Substitution analysis of a nanobody designed against a SIMPL domain protein

The target is a SIMPL domain-containing protein from a Planctomycetales bacterium: MKRMICGILVLAFSCQAAVRAEESRTISVSGHGEASAKPDMASFNVAVVTQASTAGEAMAANSSAATKVLEALKALGIAESDIRTNRLDVNPNYVNARNNEAPRITGYTATNQVFVEVRKLEDLGRVLDAVVEAGGNQLSGISFDIRDKVSLLDRARAQAVRDARRRAEIIADVAGIRVGRVMSIQESGSGGGPPVPMARAFAAVPIASGEQSLSVGVNVTYEIAE

The starting binder is a 123-residue nanobody: QVQLQESGGGLVQPGGSLRLSCAASGDIYSNDMMGWYRQAPGHQRELVAVKLGRIAAQYTESVKGRFTISRDNARKMVYLQMNSLKPEDTAVYYCNAMIFRSTDLEYDQNDYWGQGTQVTVSS

Backbone model:
């Protein structure tokens, strides 16, 4: 039996040629999307730091003051889900010896640190005052943030995919080809975009920006049509 | 709209003291943040101190224990008491107000700056 293409493998080669013909006929492009929003929440750490001559006394004083801080936060309407303990320890205090003396323990320091989210920025000052008045004696990590980053990222994703299509069509026009169906989409990490202004771990607040940006990259492979 | 006017800068010897004042006018409330920034020649503007509430304040590390920020909400004033001044403190000091306005549907954040007052610490 003779196949129309060539030898015994012509029909099989025609089937295999259809399977193999398309692997080098694609356009691959990157797309970039960016979305911005103003911060609508703040967060901070507040620590209760107490010192005493024994570890037990330092911890007891700490527990009493930490309870007052938590009560003050709850009285201001801060939900329990917006308060998280992230540090609780007791450490000895050392003094450096003078003139050939070994270091010695002079007491103990207890630290209880909680992370707090404030959902209404206009309340931030009132919340900070209340925790300080209740016994919080170290504030750190004040930052402003966007509560719903998922919606912001979804806007950036949509823009990134539209940008990839736009780039592919520009390239296709100049190259004298057409953009076909989507063969693959891969979201690249969001960490490759330009740095955005961010709240610093110490109380550096943004000085020139009312908005924060998130960015998304995508890599899209299109089939070449014709 | 908010306007800010600094005063109290000048020339002082190392170890000396100055008190900066900032008068605010316009729509500023007790929950809006007021603070002080400084900019030395060839450097970026940096935070010095911010008054976060009636009691709460934050300071950059290099000024802790030497500078004290205070605020008089009734007079719309913010002050920076600067003690034990060092040559490194030489800069133009700017008053800043960060204004927060939010509703159920809208959030707004605006920064306002004064014109600056020169502080020079030299022997």
């Amino acid at each position: 039996m003779k196949r129309m293409i060539c030898g015994i493998l012509v029909l099989a080669f025609s089937c295999q040629a259809a399977v193999r013909a398309e692997e080098s006929r694609t356009i691959s492009v990157s797309g970039h999307g960016e979305a911005s929003a103003k911060p609508d929440m703040a967060s901070f750490n507040v620590a209760v730091v107490t010192q005493a001559s024994t570890a037990g006394e330092a911890m007891a004083a700490n527990s009493s003051a930490a309870t007052k801080v938590l009560e003050a936060l709850k009285a201001l309407g801060i939900a329990e889900s917006d308060i998280r303990t992230n540090r609780l320890d007791v450490n000895p205090n050392y003094v450096n010896a003078r003139n050939n003396e070994a270091p010695r323990i002079t007491g103990y320091t207890a630290t209880n640190q909680v992370f707090v989210e404030v959902r209404k920025l206009e309340d931030l000052g009132r919340v900070l005052d209340a925790v300080v008045e209740a016994g919080g004696n170290q504030l750190s990590g004040i930052s402003f943030d966007i509560r719903d980053k998922v919606s912001l990222l979804d806007r950036a994703r949509a823009q990134a995919v539209r940008d990839a299509r736009r780039r592919a069509e520009i390239i296709a026009d100049v190259a004298g080809i057409r953009v076909g169906r989507v063969m693959s989409i891969q979201e690249s990490g969001s960490g490759g975009g330009p740095p955005v202004p961010m709240a610093r771990a110490f109380a550096a607040v943004p000085i020139a920006s009312g908005e924060q940006s998130l960015s998304v990259g995508v890599n899209v492979t299109y089939e070449i049509a014709e | 709209q908010v306007q800010l006017q600094e005063s109290g800068g000048g020339l002082v010897q190392p170890g000396g003291s100055l008190r900066l004042s900032c008068a605010a006018s316009g729509d500023i409330y007790s929950n809006d943040m007021m603070g002080w920034y400084r900019q030395a020649p060839g450097h970026q503007r940096e935070l010095v101190a911010v008054k976060l509430g009636r009691i709460a304040a934050q300071y950059t590390e290099s000024v802790k224990g030497r500078f004290t920020i205070s605020r008089d909400n009734a007079r719309k004033m913010v002050y920076l008491q600067m003690n034990s001044l060092k040559p490194e403190d030489t800069a133009v000091y700017y008053c800043n107000a960060m204004i927060f306005r939010s509703t159920d549907l809208e959030y707004d954040q605006n920064d306002y700056w004064g014109q600056g007052t020169q502080v020079t610490v030299s022997s």

The site comprises a helical stretch of the target from Leu121 to Glu133, nearby hydrophobic residues (Leu139, Ile142 and Phe144), and loops around Lys38 and Ile207. The nanobody meets it with its three binding loops, CDR1 to CDR3, and part of its framework. Numbering is sequential along each chain and follows no antibody scheme.

All structures and binding effects are computed predictions, with no experimental measurement behind them. Each step modifies, and is compared with, the best design so far, called the reference.

Step 1. Leu52Tyr and Gly53Asn in CDR2 accompany Tyr107Phe in CDR3. Leu52 rests on target Leu128, Gly53 grazes target Gly125 and Asp129, and Tyr107 contacts target Lys38, Pro39 and Leu121, hydrogen bonding to the Pro39 backbone. Predicted binding is greatly reduced, and the variant cannot be placed reliably. The larger CDR2 side chains may crowd the helix, although the lost tyrosine hydroxyl could also contribute.

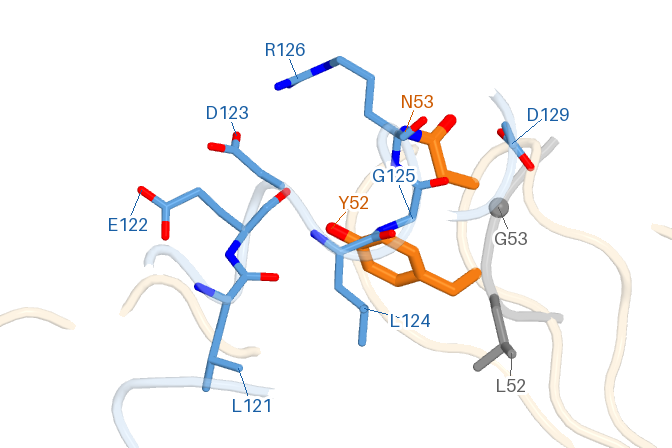
Leu52Tyr and Gly53Asn, laid onto the reference pose near target Gly125 and Asp129, with old side chains gray, new ones orange and target residues blue. In every panel, a dashed line is a polar contact in that particular model; a bond that most other predictions lack is treated as absent in the text.

Step 2. Arg54Pro replaces a CDR2 residue that forms a backbone hydrogen bond to target Asp129 and a salt bridge with target Glu133. The substitution is computed to be unfavorable, leaving the pose uncertain. Proline has neither a backbone NH nor a charge, so it probably sacrifices both interactions.

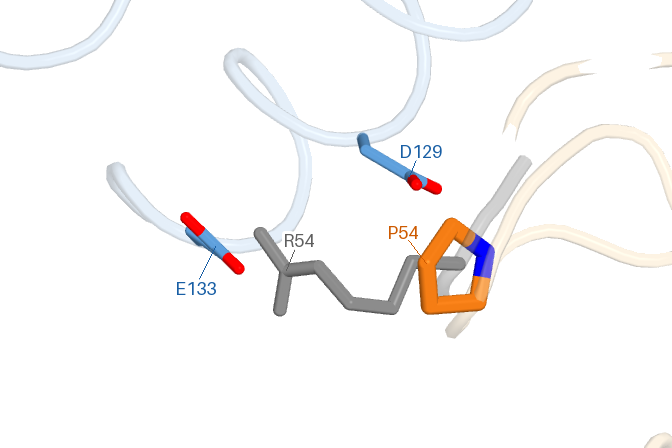
Arg54Pro beside target Asp129 and Glu133.

Step 3. Tyr29Ser changes a CDR1 residue without lasting target contact, and Gly53Ser the glycine beside target Gly125 and Asp129. Predicted binding is improved, and this variant becomes the reference. In a shifted pose, Ser53 rests on Gly125 and hydrogen bonds to Asp129, while binder Ala56 loses its backbone bond to that aspartate. Binder Leu52 also reaches target Ile142, and binder Asp111 bonds to the backbone of target Gly210. A small hydroxyl side chain plausibly suits this tight, acidic spot, although it is not tested alone.

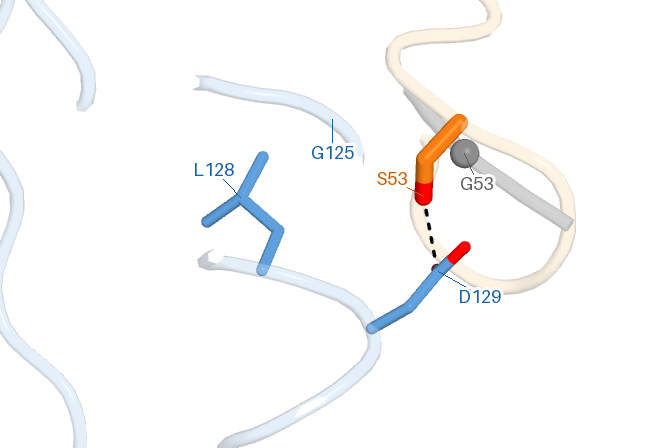
Gly53Ser with target Gly125, Leu128 and Asp129.

Step 4. Met33Leu, Ser53Tyr and Gln58Val are combined. Met33 in CDR1 lies against target Leu124 and Phe144, Ser53 bonds to target Asp129, and Gln58 in CDR2 contacts target Ile142. The modelled interface deteriorates severely, with no dependable pose. Tyrosine may be too large for position 53, but the three effects cannot be separated.

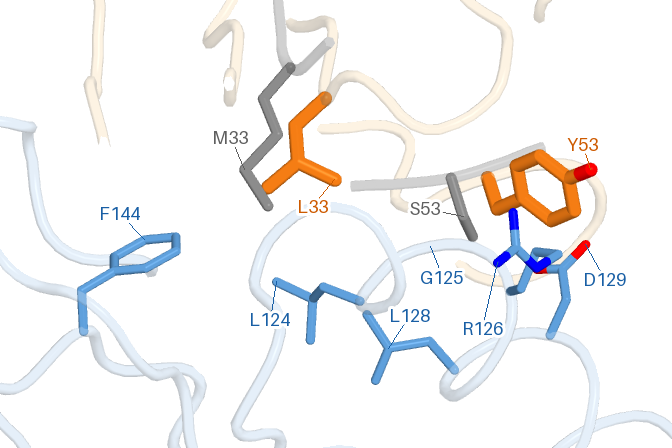
Ser53Tyr and Met33Leu near target Leu124, Gly125, Asp129 and Phe144.

Step 5. Met33Ile, Ile55Leu and Asp108Glu alter all three CDRs. Met33 contacts target Leu124 and Phe144, Ile55 covers target Asp129, Val132 and Glu133, and Asp108 brushes target Lys38. Predicted affinity is higher, and all three are carried forward. Leu55 keeps the same contacts, including a backbone bond to Asp129, while Ile33 touches its partners only lightly and Glu108 has no steady partner. Binder Met98 now meets target Phe144, so hydrophobic repacking may underlie the gain.

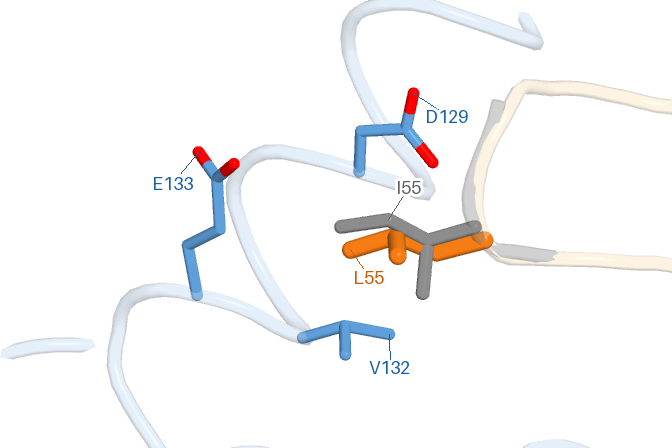
Ile55Leu against target Asp129, Val132 and Glu133.

Step 6. Arg54Leu, Tyr59Leu and Tyr107Asn replace, respectively, the salt-bridge partner of target Glu133, a CDR2 residue without steady contact, and a tyrosine now resting on target Asp40. Together they are computed to be unfavorable. The pose moves and CDR3 contacts rearrange, with Asn107 just reaching target Lys38. Leu54 keeps the backbone bond but loses the salt bridge, a plausible cause of the decline.

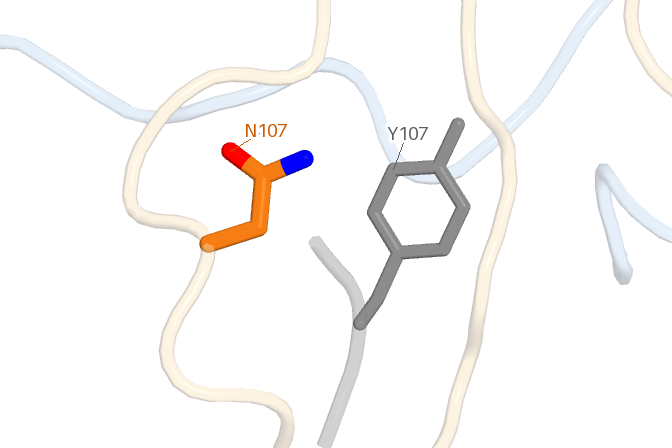
Tyr107Asn, with the old binder laid onto the new pose and no target residue near enough to draw.

Step 7. Asp111Leu changes a CDR3 residue that lightly touches target Lys38, Ala208 and Ser209. Predicted binding is essentially unchanged, and the reference stands. Leucine sits more closely against Ala208 and Ser209, suggesting that extra packing on this loop brings little net benefit.

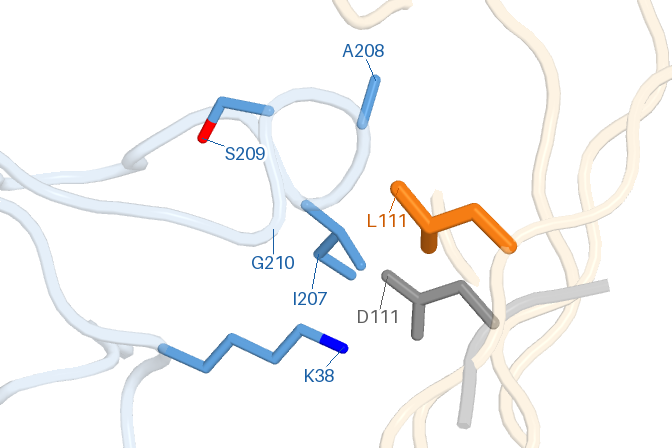
Asp111Leu near target Lys38, Ala208 and Ser209.

Step 8. Leu52Gln is paired with Phe100Pro in CDR3. Leu52 contacts target Leu128 and Ile142, and Phe100 lies on target Leu121 and Glu122. Predicted affinity is much lower, and no convincing complex emerges. Both substitutions remove hydrophobic surface that probably anchors the binder, and proline may also distort CDR3.

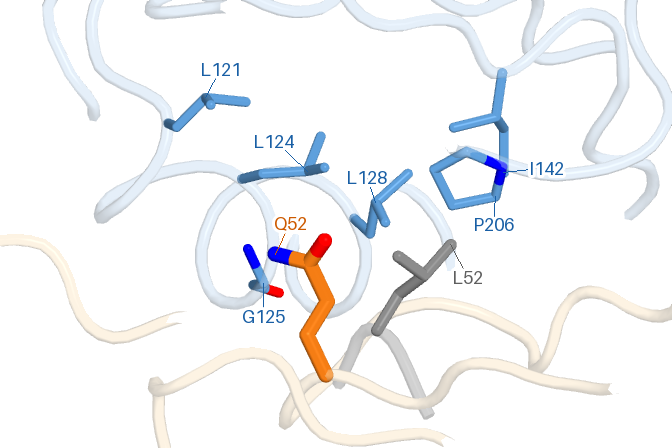
Leu52Gln, laid onto the reference pose near target Leu128 and Ile142.

Step 9. Ile33Trp enlarges a residue that only grazes target Leu124 and Phe144. The modelled interface deteriorates. Tryptophan does pack against both, but binder Met98 loses Phe144 and binder Gln109 loses its packing on target Lys38. The bulky ring appears to gain its contacts at the expense of others.

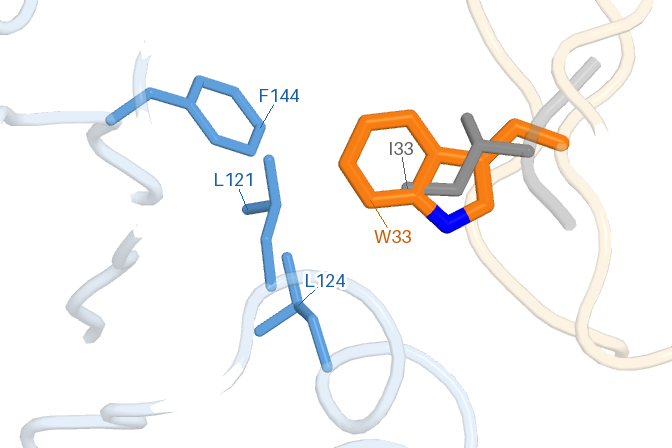
Ile33Trp with target Leu121, Leu124 and Phe144.

Step 10. Tyr107Asn, now made alone, removes the ring resting on target Asp40. The substitution is computed to be roughly neutral and is not retained. Asn107 has no lasting contact, while binder Leu52 picks up target Ile207. The tyrosine thus seems dispensable, which points to Arg54Leu or Tyr59Leu as the liability in step 6.

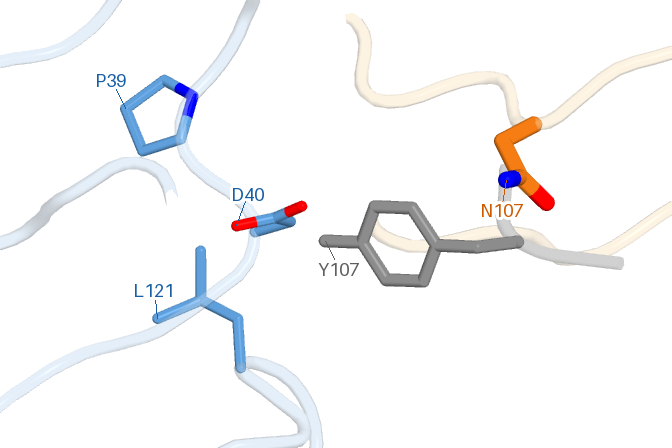
Tyr107Asn near target Pro39, Asp40 and Leu121.

Step 11. Leu55Asn, Gln58Trp and Gln109Phe are introduced together. Leu55 covers target Asp129, Val132 and Glu133, Gln58 contacts target Ile142, and Gln109 contacts target Lys38. Predicted binding is sharply reduced, and the new contacts cannot be assigned with confidence. Polar asparagine may be a poor partner for Val132, or the new aromatic rings may not fit.

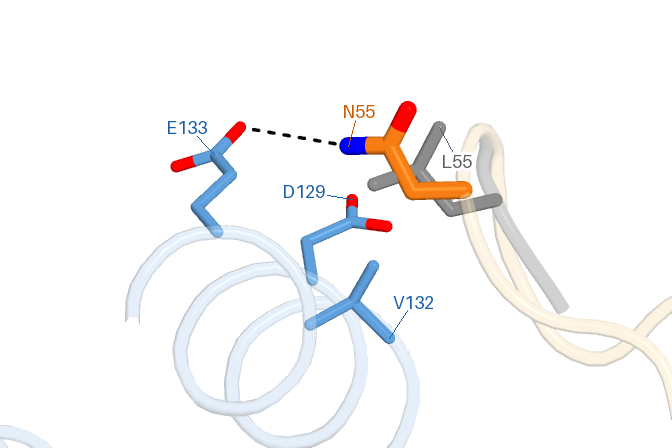
Leu55Asn beside target Asp129, Val132 and Glu133.

Step 12. Arg54Val replaces the partner of target Glu133, and Arg101Lys a CDR3 residue brushing target Glu122. The pair gives lower predicted affinity. Val54 retains only the backbone bond to target Asp129, and Lys101 makes no steady contact. Every variant lacking Arg54 has fared worse, which supports a role for its salt bridge, although Arg101Lys may contribute here.

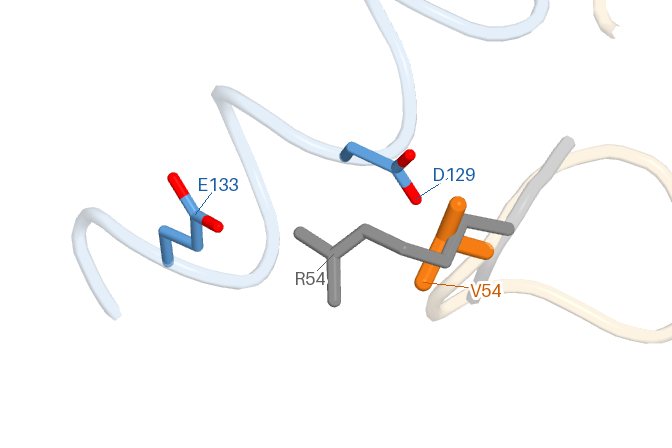
Arg54Val with target Asp129 and Glu133.

Step 13. Leu55Gly, Ala56Gly and Tyr59Leu all fall in CDR2, where Leu55 covers the helix around target Val132, Ala56 touches target Leu128, and Tyr59 has no steady partner. The combination is computed to be strongly unfavorable, yielding no reliable pose. Adjacent glycines probably both remove packing and loosen the loop.

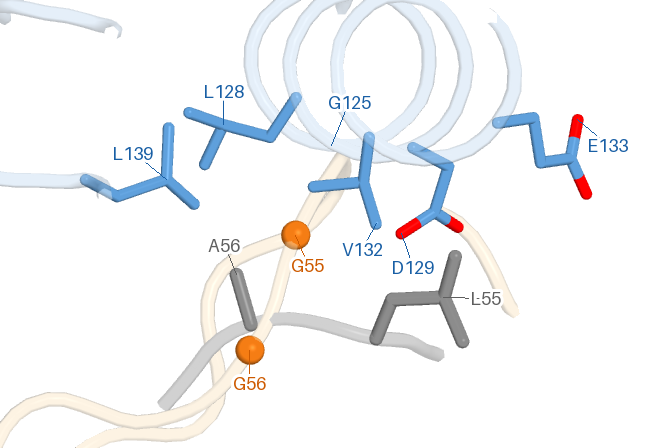
Leu55Gly and Ala56Gly, laid onto the reference pose near target Leu128, Asp129 and Val132.

Step 14. Ser53His and Phe100Lys replace the serine bonded to target Asp129 and the ring lying on target Leu121 and Glu122. Predicted affinity is far lower, and the binder's position becomes uncertain. Histidine may crowd the helix, as proposed for asparagine and tyrosine, or lysine may be a poor substitute for aromatic packing.

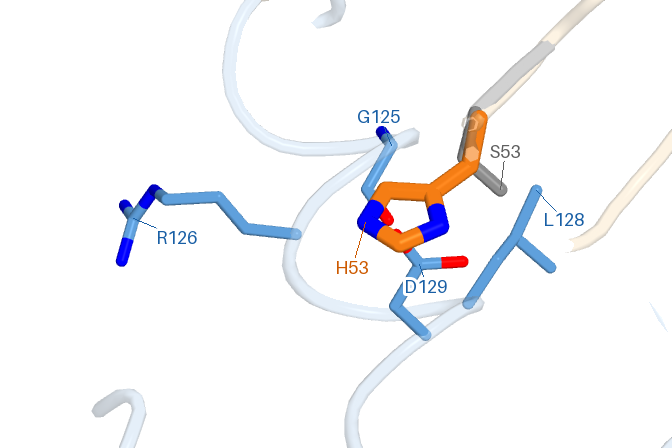
Ser53His, laid onto the reference pose near target Gly125 and Asp129.

Step 15. Ser29Tyr restores the original residue where serine makes no lasting target contact. With predicted binding about unchanged, the reference keeps serine. Tyrosine also fails to engage the target, which suggests that Gly53Ser supplies the gain in step 3.

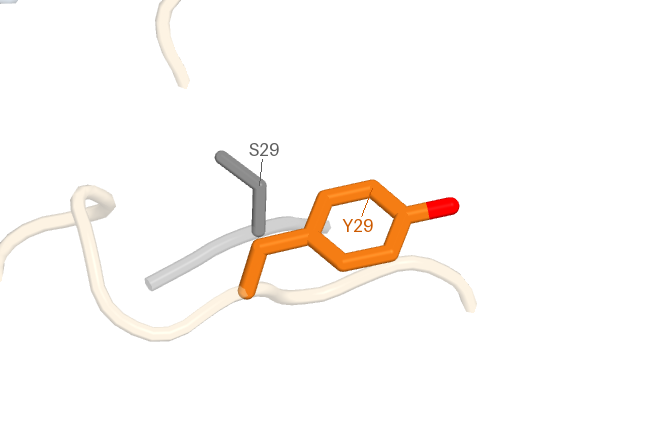
Ser29Tyr, with no target residue near enough to draw.

Step 16. Ala56Val enlarges the CDR2 side chain touching target Leu128. The modelled interface improves, and the variant becomes the reference. Val56 spans target Leu128 and Leu139, and binder Asn31 gains a hydrogen bond to target Arg126, although binder Tyr107 and Gln109 lose packing on target Asp40 and Lys38. Valine probably fills hydrophobic space that alanine leaves empty.

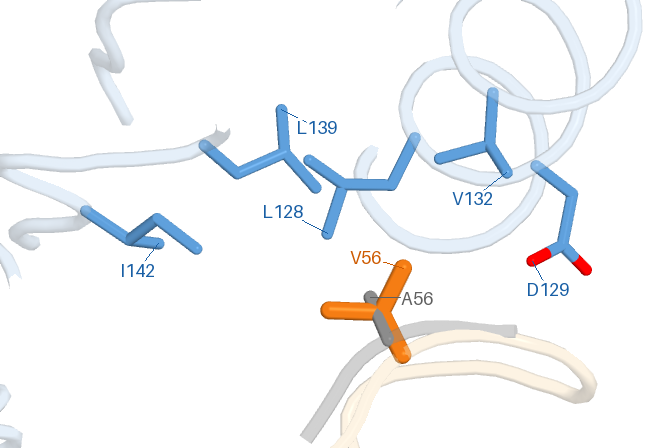
Ala56Val among target Leu128, Val132, Leu139 and Ile142.

Step 17. Asn31Asp in CDR1 and Met98Val in CDR3 change the partners of target Arg126 and Phe144, respectively. Predicted affinity is about the same, and neither is kept. The pose shifts: Asp31 forms a salt bridge with Arg126, Val98 contacts target Ile207 and Ala208 instead of Phe144, and framework Tyr37 of the binder meets target Pro206. These gains and losses may cancel.

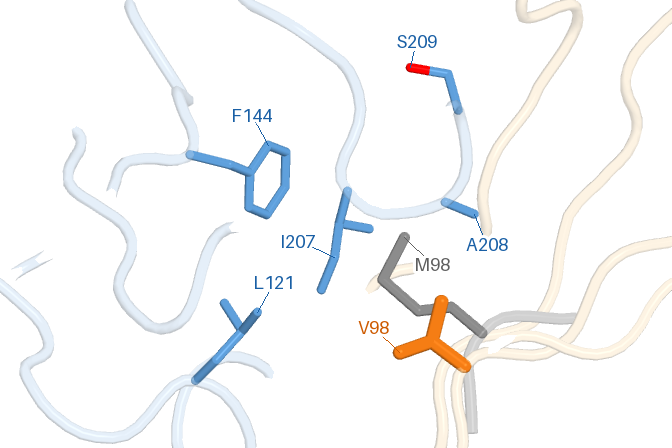
Met98Val near target Phe144, Ile207 and Ala208.

The best design overall is the reference from step 16: QVQLQESGGGLVQPGGSLRLSCAASGDISSNDIMGWYRQAPGHQRELVAVKLSRLVAQYTESVKGRFTISRDNARKMVYLQMNSLKPEDTAVYYCNAMIFRSTDLEYEQNDYWGQGTQVTVSS

It carries Tyr29Ser, Met33Ile, Gly53Ser, Ile55Leu, Ala56Val and Asp108Glu. Its predicted binding is greatly improved over the start, and its interface is modelled with moderate confidence.

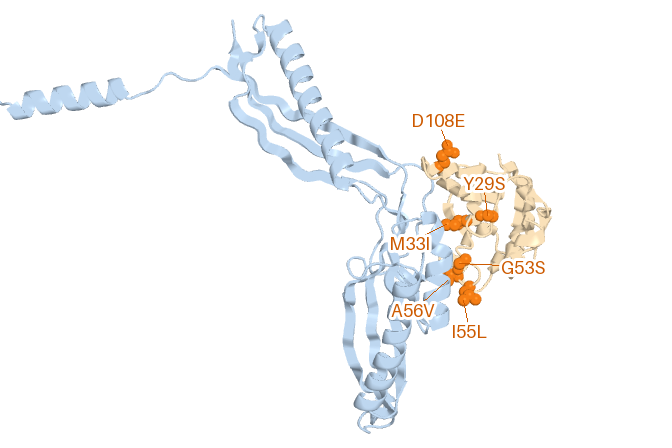
The final complex, with the target pale blue, the binder pale orange and side chains that differ from the start as orange spheres.

For this target, the predictions favor a CDR2 fitted closely to the helix and its hydrophobic flank. Aliphatic side chains suit three binder positions: Leu52 on target Leu128 and Ile142, Leu55 on target Val132, and Val56 on target Leu128 and Leu139. Between them, the small Ser53 and the backbone of positions 54 and 55 hydrogen bond to target Asp129, while the positive Arg54 pairs with target Glu133. Support comes from binder Phe100 on target Leu121, Met98 on target Phe144, Gln58 on target Ile142 and Asn31 on target Arg126. The isolated substitutions at binder positions 29, 107 and 111 make little computed difference.

The predictions disfavor proline at binder position 54 and tryptophan at 33. On the less direct evidence of combined substitutions, they also favor avoiding side chains larger than serine at 53, loss of the charge at 54, polar replacements at 52 or 55, paired glycines at 55 and 56, and removal of the aromatic ring at 100.